Mutating a nanobody against Colwellia CutA

The target was the periplasmic divalent cation tolerance protein CutA from Colwellia: MTSLYYIALTTCPNIEVATSIAQGAVKQQLTACVNIIPNIHSVYQWQGEIETDNELLLVMKTEQQTLKTLELFIMQQHPYETPEFICMNIESGAQAYLDWITNSLKK

The starting nanobody, numbered sequentially along its chain, was: QVQLQESGGGLVQAGGSLRLSCAVSGITVSRVGMYWYRQAPGKQRELVAIIFKSLSAWYADSAKGRFTISRDNTKNTVYLQMDNLKPEDTAVYYCNAERTPRQYWGQGTQVTVSS

Predicted structure:
């Protein structure tokens, strides 16, 4: 079996949105912790042109069974029409920290 | 073509109220977050309020309790109700939409609050 624990990622256009989403997700016990990484440069192609934006990256620590509810929260709250939501399994971590993630989430 | 057009600004005495409107075309207001910004002379543009797709809202500390952002999906229009206005609220108010990868801005509406 894969680990129960996951990192989910989304990007936000400004600190106000990032903070609102982070606080909302923690308050609803959809994530134990959100790291907000400011000043990322997002580079992508749009209508044949290369675009660059300044954004913030949210790193959310959660569990497999909470991922779908977290995704729905992000899709509903996020100001982008098509927000980023991608997930990575946490292969291992310090057990006390992983236990804290479990204890922080809604059952 | 995405277009945003603000209206409803004007001159009002302190303590009064105004309702700003942002008529939107080319983008569906219920599918994106919508923002109100303001810019006073000689100051940087500041975020005043956000309405999220869920209809929840965020407000800057200077606006909490006095301003209310709302959305009418049938008219594709966003509103900023401004109550108990103060001279410090004098600014050009802009609505803004974020549809990745682009931001779209209106031309602004002047709000002037006199003593």
């Amino acid at each position: 079996m894969t680990s129960l624990y996951y990192i989910a990622l989304t990007t936000c256009p400004n600190i106000e949105v990032a903070t609102s989403i982070a606080q909302g997700a923690v308050k609803q016990q959809l994530t134990a912790c959100v790291n907000i990484i400011p000043n990322i440069h997002s580079v992508y192609q749009w209508q044949g042109e290369i675009e660059t934006d300044n954004e913030l990256l949210l790193v959310m620590k959660t569990e497999q069974q909470t991922l779908k509810t977290l995704e729905l929260f992000i899709m509903q709250q996020h100001p982008y029409e098509t927000p980023e939501f991608i997930c990575m399994n946490i292969e291992s971590g310090a057990q006390a920290y992983l236990d804290w993630i479990t204890n922080s989430l809604k059952k | 073509q995405v277009q945003l057009q603000e209206s409803g600004g004007g001159l009002v005495q302190a303590g009064g109220s105004l309702r700003l409107s942002c008529a939107v075309s080319g983008i569906t207001v219920s599918r994106v977050g919508m923002y109100w910004y303001r810019q006073a002379p000689g100051k940087q543009r500041e975020l005043v309020a956000i309405i999220f797709k869920s209809l929840s809202a965020w407000y800057a500390d200077s606006a909490k309790g006095r301003f209310t952002i709302s959305r009418d999906n049938t008219k594709n229009t966003v509103y900023l109700q401004m109550d108990n206005l103060k001279p410090e609220d004098t600014a050009v108010y802009y609505c803004n939409a974020e549809r990745t990868p682009r931001q779209y801005w209106g031309q602004g509406t002047q709000v002037t609050v006199s003593s």

Every structure and outcome here was a computed prediction, and none was confirmed by experiment.

The first mutant was Thr100Arg, in CDR3, where the threonine had rested against the target's Tyr80. Predicted affinity was much higher, and this became the incumbent, the design to build on. The arginine kept that contact, hydrogen-bonded to the target's Tyr44 and formed salt bridges with its Asp53 and Glu55. A long, positive side chain probably suited this acidic patch.

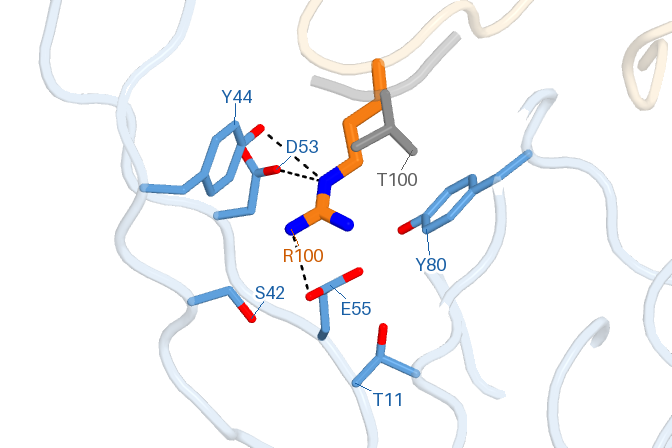
Thr100Arg is shown with the old side chain gray, the new one orange, and target residues, including Tyr44, Asp53, Glu55 and Tyr80, blue. Here and below, any dashes link polar atoms that lie close in one sampled model; only those that persist from model to model count as bonds in the text.

Arg31Ser + Pro101Phe changed a CDR1 arginine lying against the target's Glu81 and a CDR3 proline nestled against its Tyr44, Trp46 and Glu51. The pair was expected to hurt badly and was dropped. The serine only grazed the target, the phenylalanine held on to Tyr44 alone, and the binder's Arg100 lost its bonds to the target's Tyr44 and Asp53. Either mutation could have been responsible.

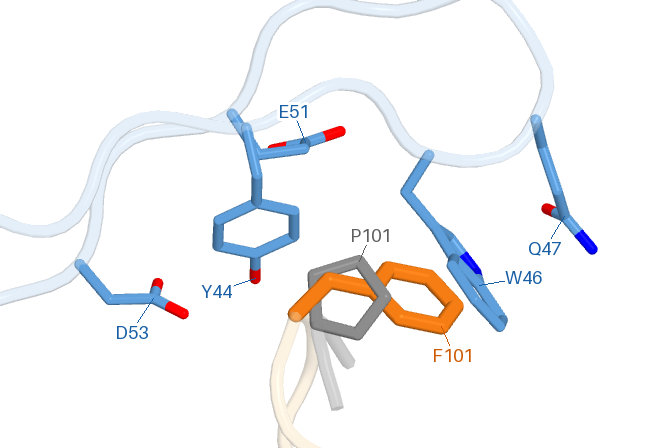
Pro101Phe is shown with the target's Tyr44, Trp46 and Glu51.

Next came Phe52Leu + Arg99Lys. In CDR2, Phe52 had touched the target's helical residues Val17, Ser20 and Gln77, while Arg99 in CDR3 had just brushed its Glu81. Predicted affinity was lower, so the incumbent stayed. The lysine remained peripheral, and the leucine traded the target's Val17 and Ser20 for Pro79, perhaps covering the helices less well than a ring.

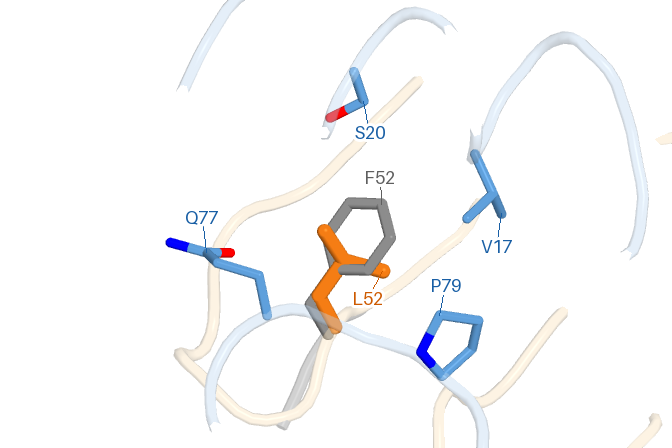
Phe52Leu is shown with the target's Val17, Ser20, Gln77 and Pro79.

Phe52Thr replaced the same ring, over the target's Val17, Ser20 and Gln77, with a small polar side chain. This mutant was expected to be a far weaker binder and was set aside. It could not be placed reliably on the target, suggesting that the ring's broad surface helped seat CDR2.

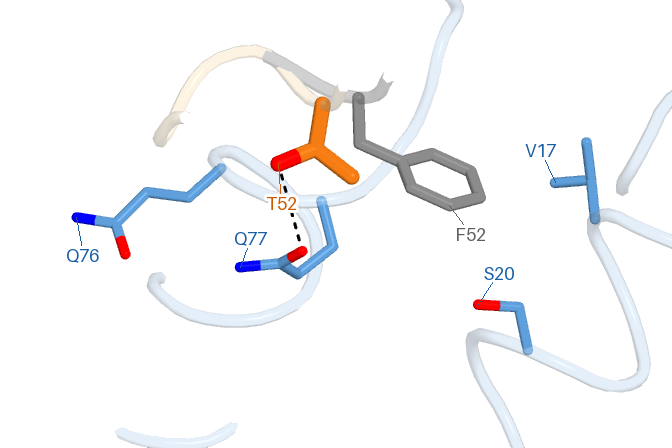
Phe52Thr appears beside the target's Val17, Ser20 and Gln77.

Pro101Tyr changed only the proline that met the target's Tyr44, Trp46 and Glu51. It was predicted to be harmful and was not kept. The tyrosine retained just Tyr44, and the binder's Arg100 lost its hold on the target's Tyr44 and its bridge to Asp53, although binder Arg99 gained a salt bridge to target Glu81. The compact, rigid proline may have both fitted this spot and positioned its neighbor.

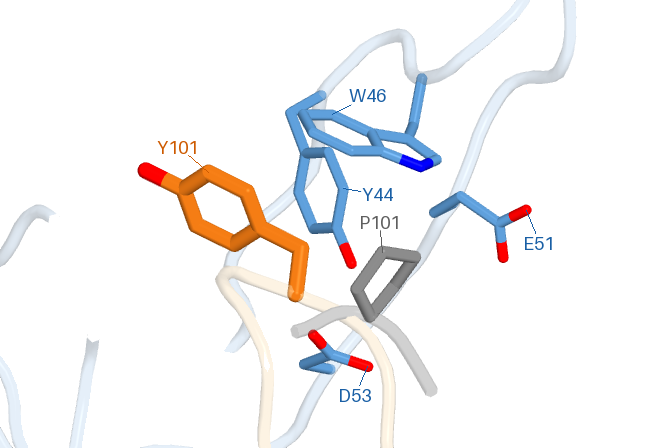
Pro101Tyr is drawn with the target's Tyr44, Trp46, Glu51 and Asp53.

Phe52Thr + Pro101Glu altered both the ring on the target's helices and the proline beside its Trp46 and Glu51. The combination was expected to reduce affinity sharply, and the incumbent stood. No dependable pose emerged. The threonine had done similar damage alone, so any cost of putting glutamate near the target's acids could not be separated out.

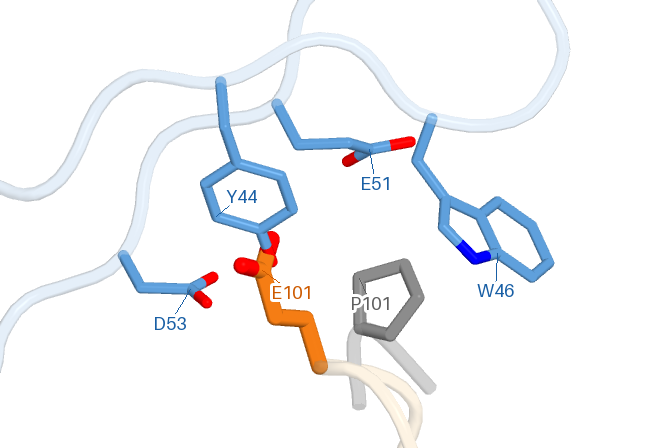
Pro101Glu, laid onto the earlier design's pose, appears with the target's Tyr44, Trp46 and Glu51.

Gly33Ala + Pro101Tyr paired the earlier substitution beside the target's Tyr44 with one in CDR1, where glycine had made a backbone-to-backbone hydrogen bond with the target's Pro79. Predicted affinity was far lower, and neither was retained. The mutant's placement was uncertain. Since the tyrosine alone had cost less, even an added methyl group may have crowded the close backbone approach.

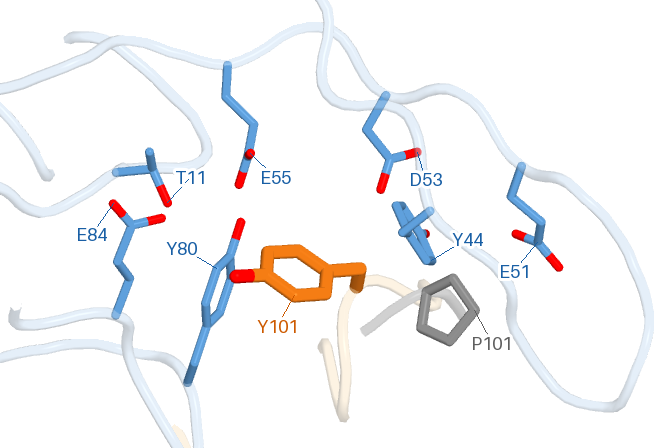
Pro101Tyr is shown among target residues including Tyr44, Asp53, Glu55 and Tyr80.

Lys53Asn changed a CDR2 lysine that had hydrogen-bonded to the target's backbone at Met75, His78 and Tyr80. It was expected to hurt greatly and was discarded. The asparagine only skimmed those residues. Backbone carbonyls at the end of a helix welcome a positive amine, and the shorter, neutral side chain probably lacked both the reach and the charge.

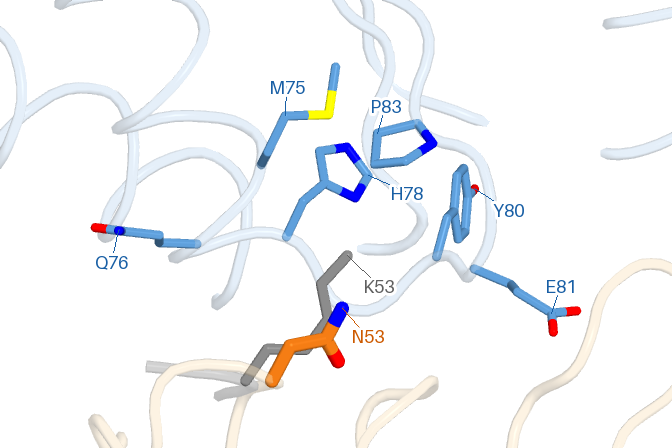
Lys53Asn is drawn with the target's Met75, Gln76, His78 and Tyr80.

Tyr35Lys + Phe52Tyr replaced a CDR1 tyrosine lying loosely near the target's Pro13, Asn14, Val17 and Pro79, and added a hydroxyl to the ring on its Ser20 and Gln77. Together they were predicted to be very harmful, leaving the incumbent in place. Without a trustworthy pose, the contacts could not explain why.

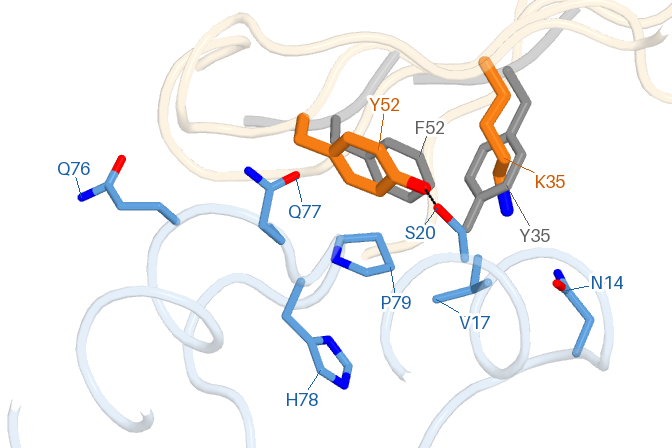
Tyr35Lys + Phe52Tyr appears with the target's Asn14, Val17, Ser20, Gln77 and Pro79.

Val32Ile + Arg99Gln changed residues in CDR1 and CDR3 that had both grazed the target's Glu81, the valine also brushing its Pro79. This mutant was expected to be a stronger binder and became the incumbent. The isoleucine settled against Glu81, while the glutamine hydrogen-bonded to the target's backbone at Pro79 and Glu81 and leaned on its Tyr80. The binder's Tyr35 also made firmer contact, though its Arg100 lost the hydrogen bond to target Tyr44. A closer fit along the target's loop probably explained the gain, but neither mutation was tested alone.

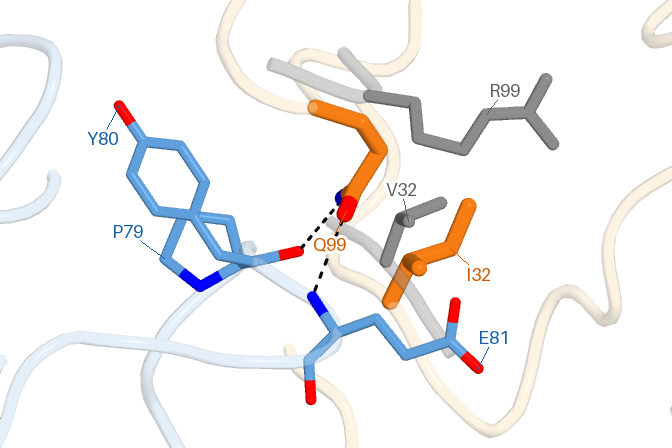
Val32Ile + Arg99Gln is shown with the target's Pro79, Tyr80 and Glu81.

Phe52Leu was then tried by itself, at a ring that now lay on the target's Ser20 and Gln77. Predicted affinity was much lower, so phenylalanine stayed. Leucine reached only Gln77, and the binder's Ser56 lost its hydrogen bond to that residue. Being hydrophobic was apparently not enough, and the ring's size and flatness seemed to matter.

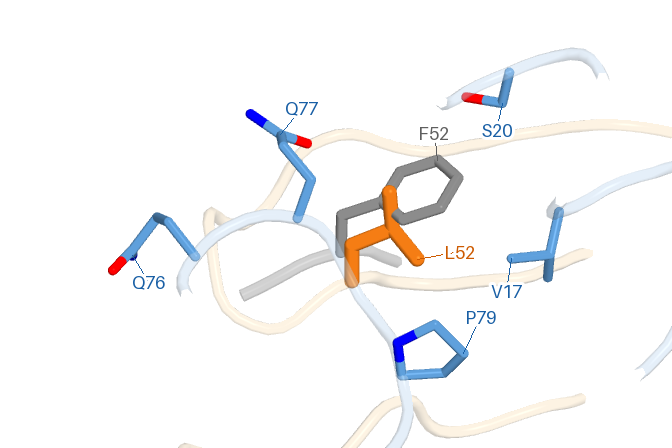
Phe52Leu appears beside the target's Val17, Ser20 and Gln77.

In Tyr35Pro + Ser56Lys, the tyrosine had rested on the target's Val17 and Pro79, and the CDR2 serine had hydrogen-bonded to its Gln77. These mutations were expected to reduce affinity greatly and were rejected. The model found no convincing arrangement. Proline might have distorted the binder's strand, or lysine might have been too long for the serine's place.

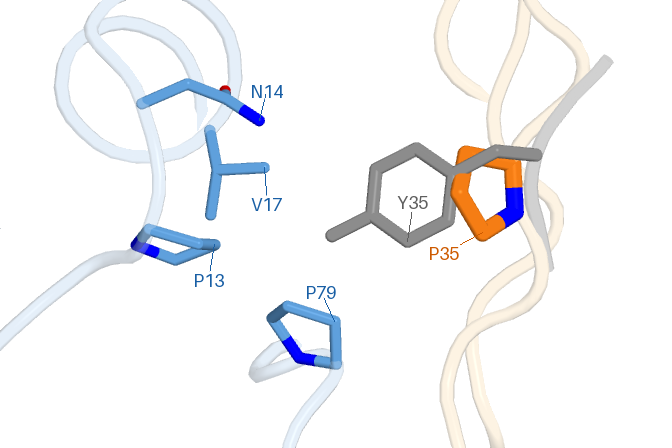
Tyr35Pro is drawn with the target's Pro13, Asn14, Val17 and Pro79.

Tyr35Asp put a short acid in place of that same ring on the target's Val17 and Pro79. It was predicted to be highly harmful and went no further. The aspartate made no lasting contact with the target, and a charge was probably a poor match for this largely nonpolar spot.

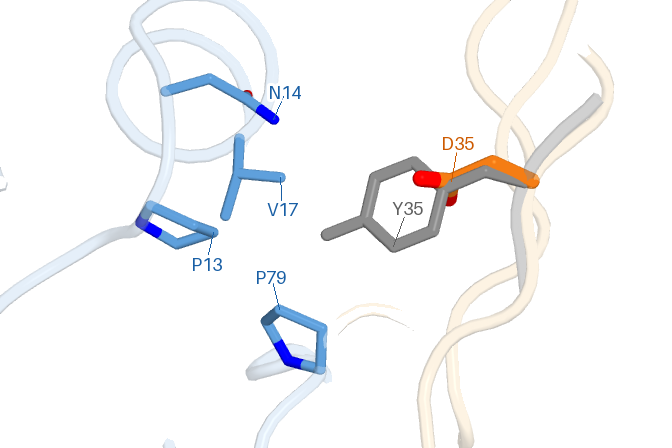
Tyr35Asp is shown with the target's Pro13, Asn14, Val17 and Pro79.

Ile27Leu + Gly33Lys fell within CDR1, where the isoleucine had scarcely reached the target's Glu81 and the glycine had bonded to its Pro79 backbone. The result was expected to be a much weaker binder, and the incumbent held. Its position on the target was unresolved. Crowding at the former glycine seemed plausible, though the leucine could have contributed.

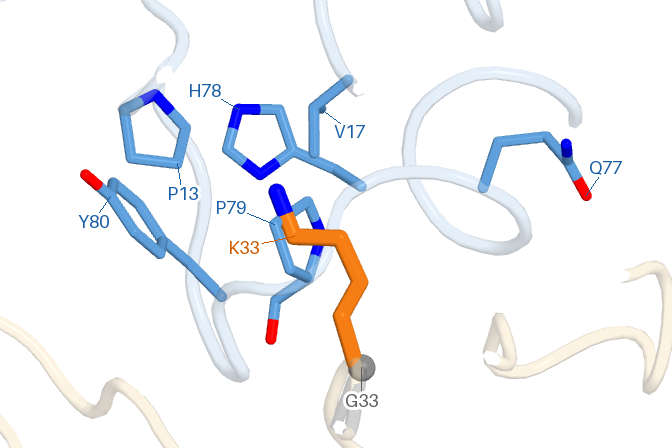
Gly33Lys, laid onto the earlier design's pose, appears with the target's Val17, His78 and Pro79.

Lys53Asp + Glu98Val changed the lysine bonded to the target's backbone at Met75, His78 and Tyr80, along with a CDR3 glutamate touching its Pro13. Predicted affinity was far lower, and both were dropped. No reliable complex was obtained. An acid would probably repel the carbonyls that lysine had engaged, but the valine's share was unknown.

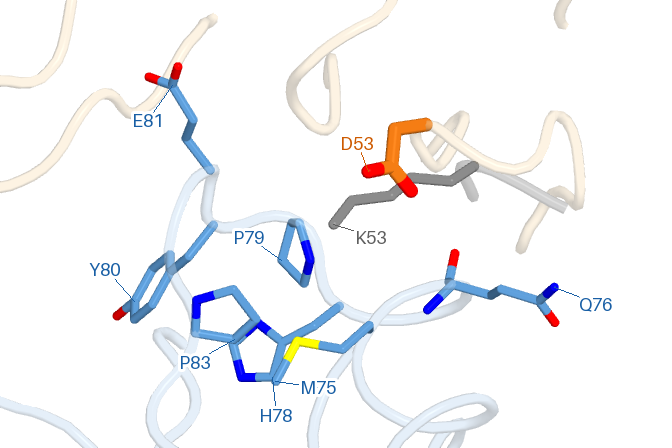
Lys53Asp is drawn with the target's Met75, His78 and Tyr80.

Glu98Tyr + Arg102Leu replaced that glutamate on the target's Pro13 and a CDR3 arginine in only glancing contact with its Trp46 and Gln47. The pair was expected to enhance affinity and was carried forward. The tyrosine spanned the target's Pro13 and Tyr80, and the leucine lay against its Trp46, although the binder's Tyr35 eased away from target Val17 and Pro79. Exchanging charges for nonpolar surface probably suited these rings, with the credit going to the pair.

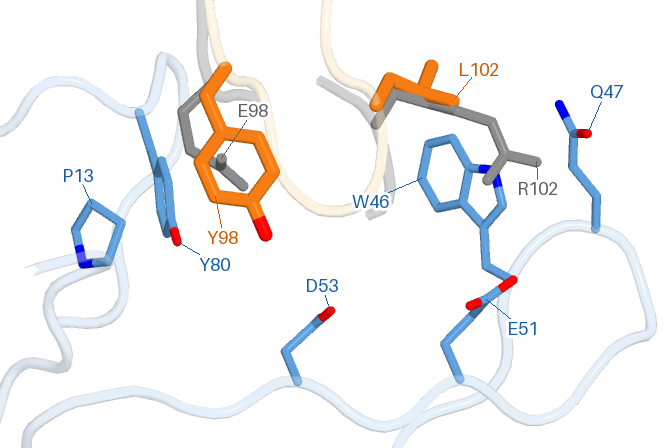
Glu98Tyr + Arg102Leu appears with the target's Pro13, Trp46, Gln47 and Tyr80.

Ile32Asn + Gly33Pro altered the CDR1 isoleucine against the target's Glu81 and the glycine bonded to its Pro79. This was expected to hurt severely, and the incumbent remained. The mutant could not be positioned with any certainty. Proline lacks a backbone amide hydrogen and restricts the chain, so it may have broken that bond, though the asparagine's effect was not isolated.

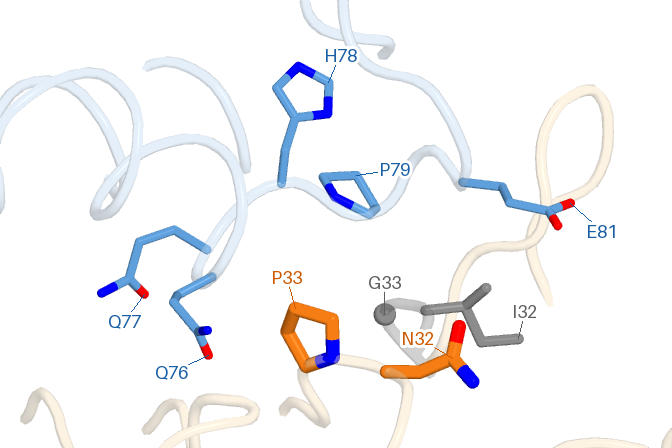
Ile32Asn + Gly33Pro is shown with the target's His78, Pro79 and Glu81.

The best design overall therefore carried Val32Ile + Glu98Tyr + Arg99Gln + Thr100Arg + Arg102Leu. Its interface was modelled with confidence, and its predicted affinity was far higher than at the start. Its sequence was: QVQLQESGGGLVQAGGSLRLSCAVSGITVSRIGMYWYRQAPGKQRELVAIIFKSLSAWYADSAKGRFTISRDNTKNTVYLQMDNLKPEDTAVYYCNAYQRPLQYWGQGTQVTVSS

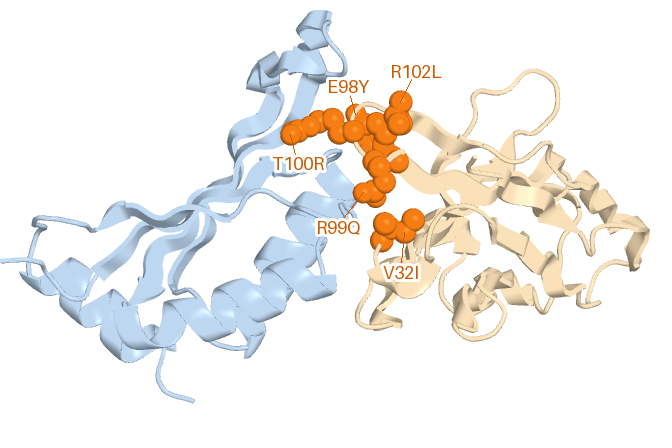
The whole final complex is shown with the target pale blue, the binder pale orange, and side chains that differ from the start as orange spheres.

So what did this target want? The predictions favored a binder that gripped the target's backbone from Met75 to Glu81, using a tiny Gly33, a long, positive Lys53 and the hydrogen-bonding amide of Gln99, with Ile32 alongside. They favored the flat ring of binder Phe52 on the target's helices, with small, polar Ser54 and Ser56 bonding to target Gln77. In CDR3, they favored a positive Arg100 by the target's Asp53 and Glu55, a compact Pro101 against its Tyr44 and Trp46, and the paired Tyr98 and Leu102 covering exposed target rings.

On the binder, the predictions argued against shrinking Phe52, shortening Lys53, putting an acid at position 35 or placing a large aromatic at 101. Every mutant that replaced Gly33 also fared badly, although each carried another mutation, so keeping that glycine looked the safer choice.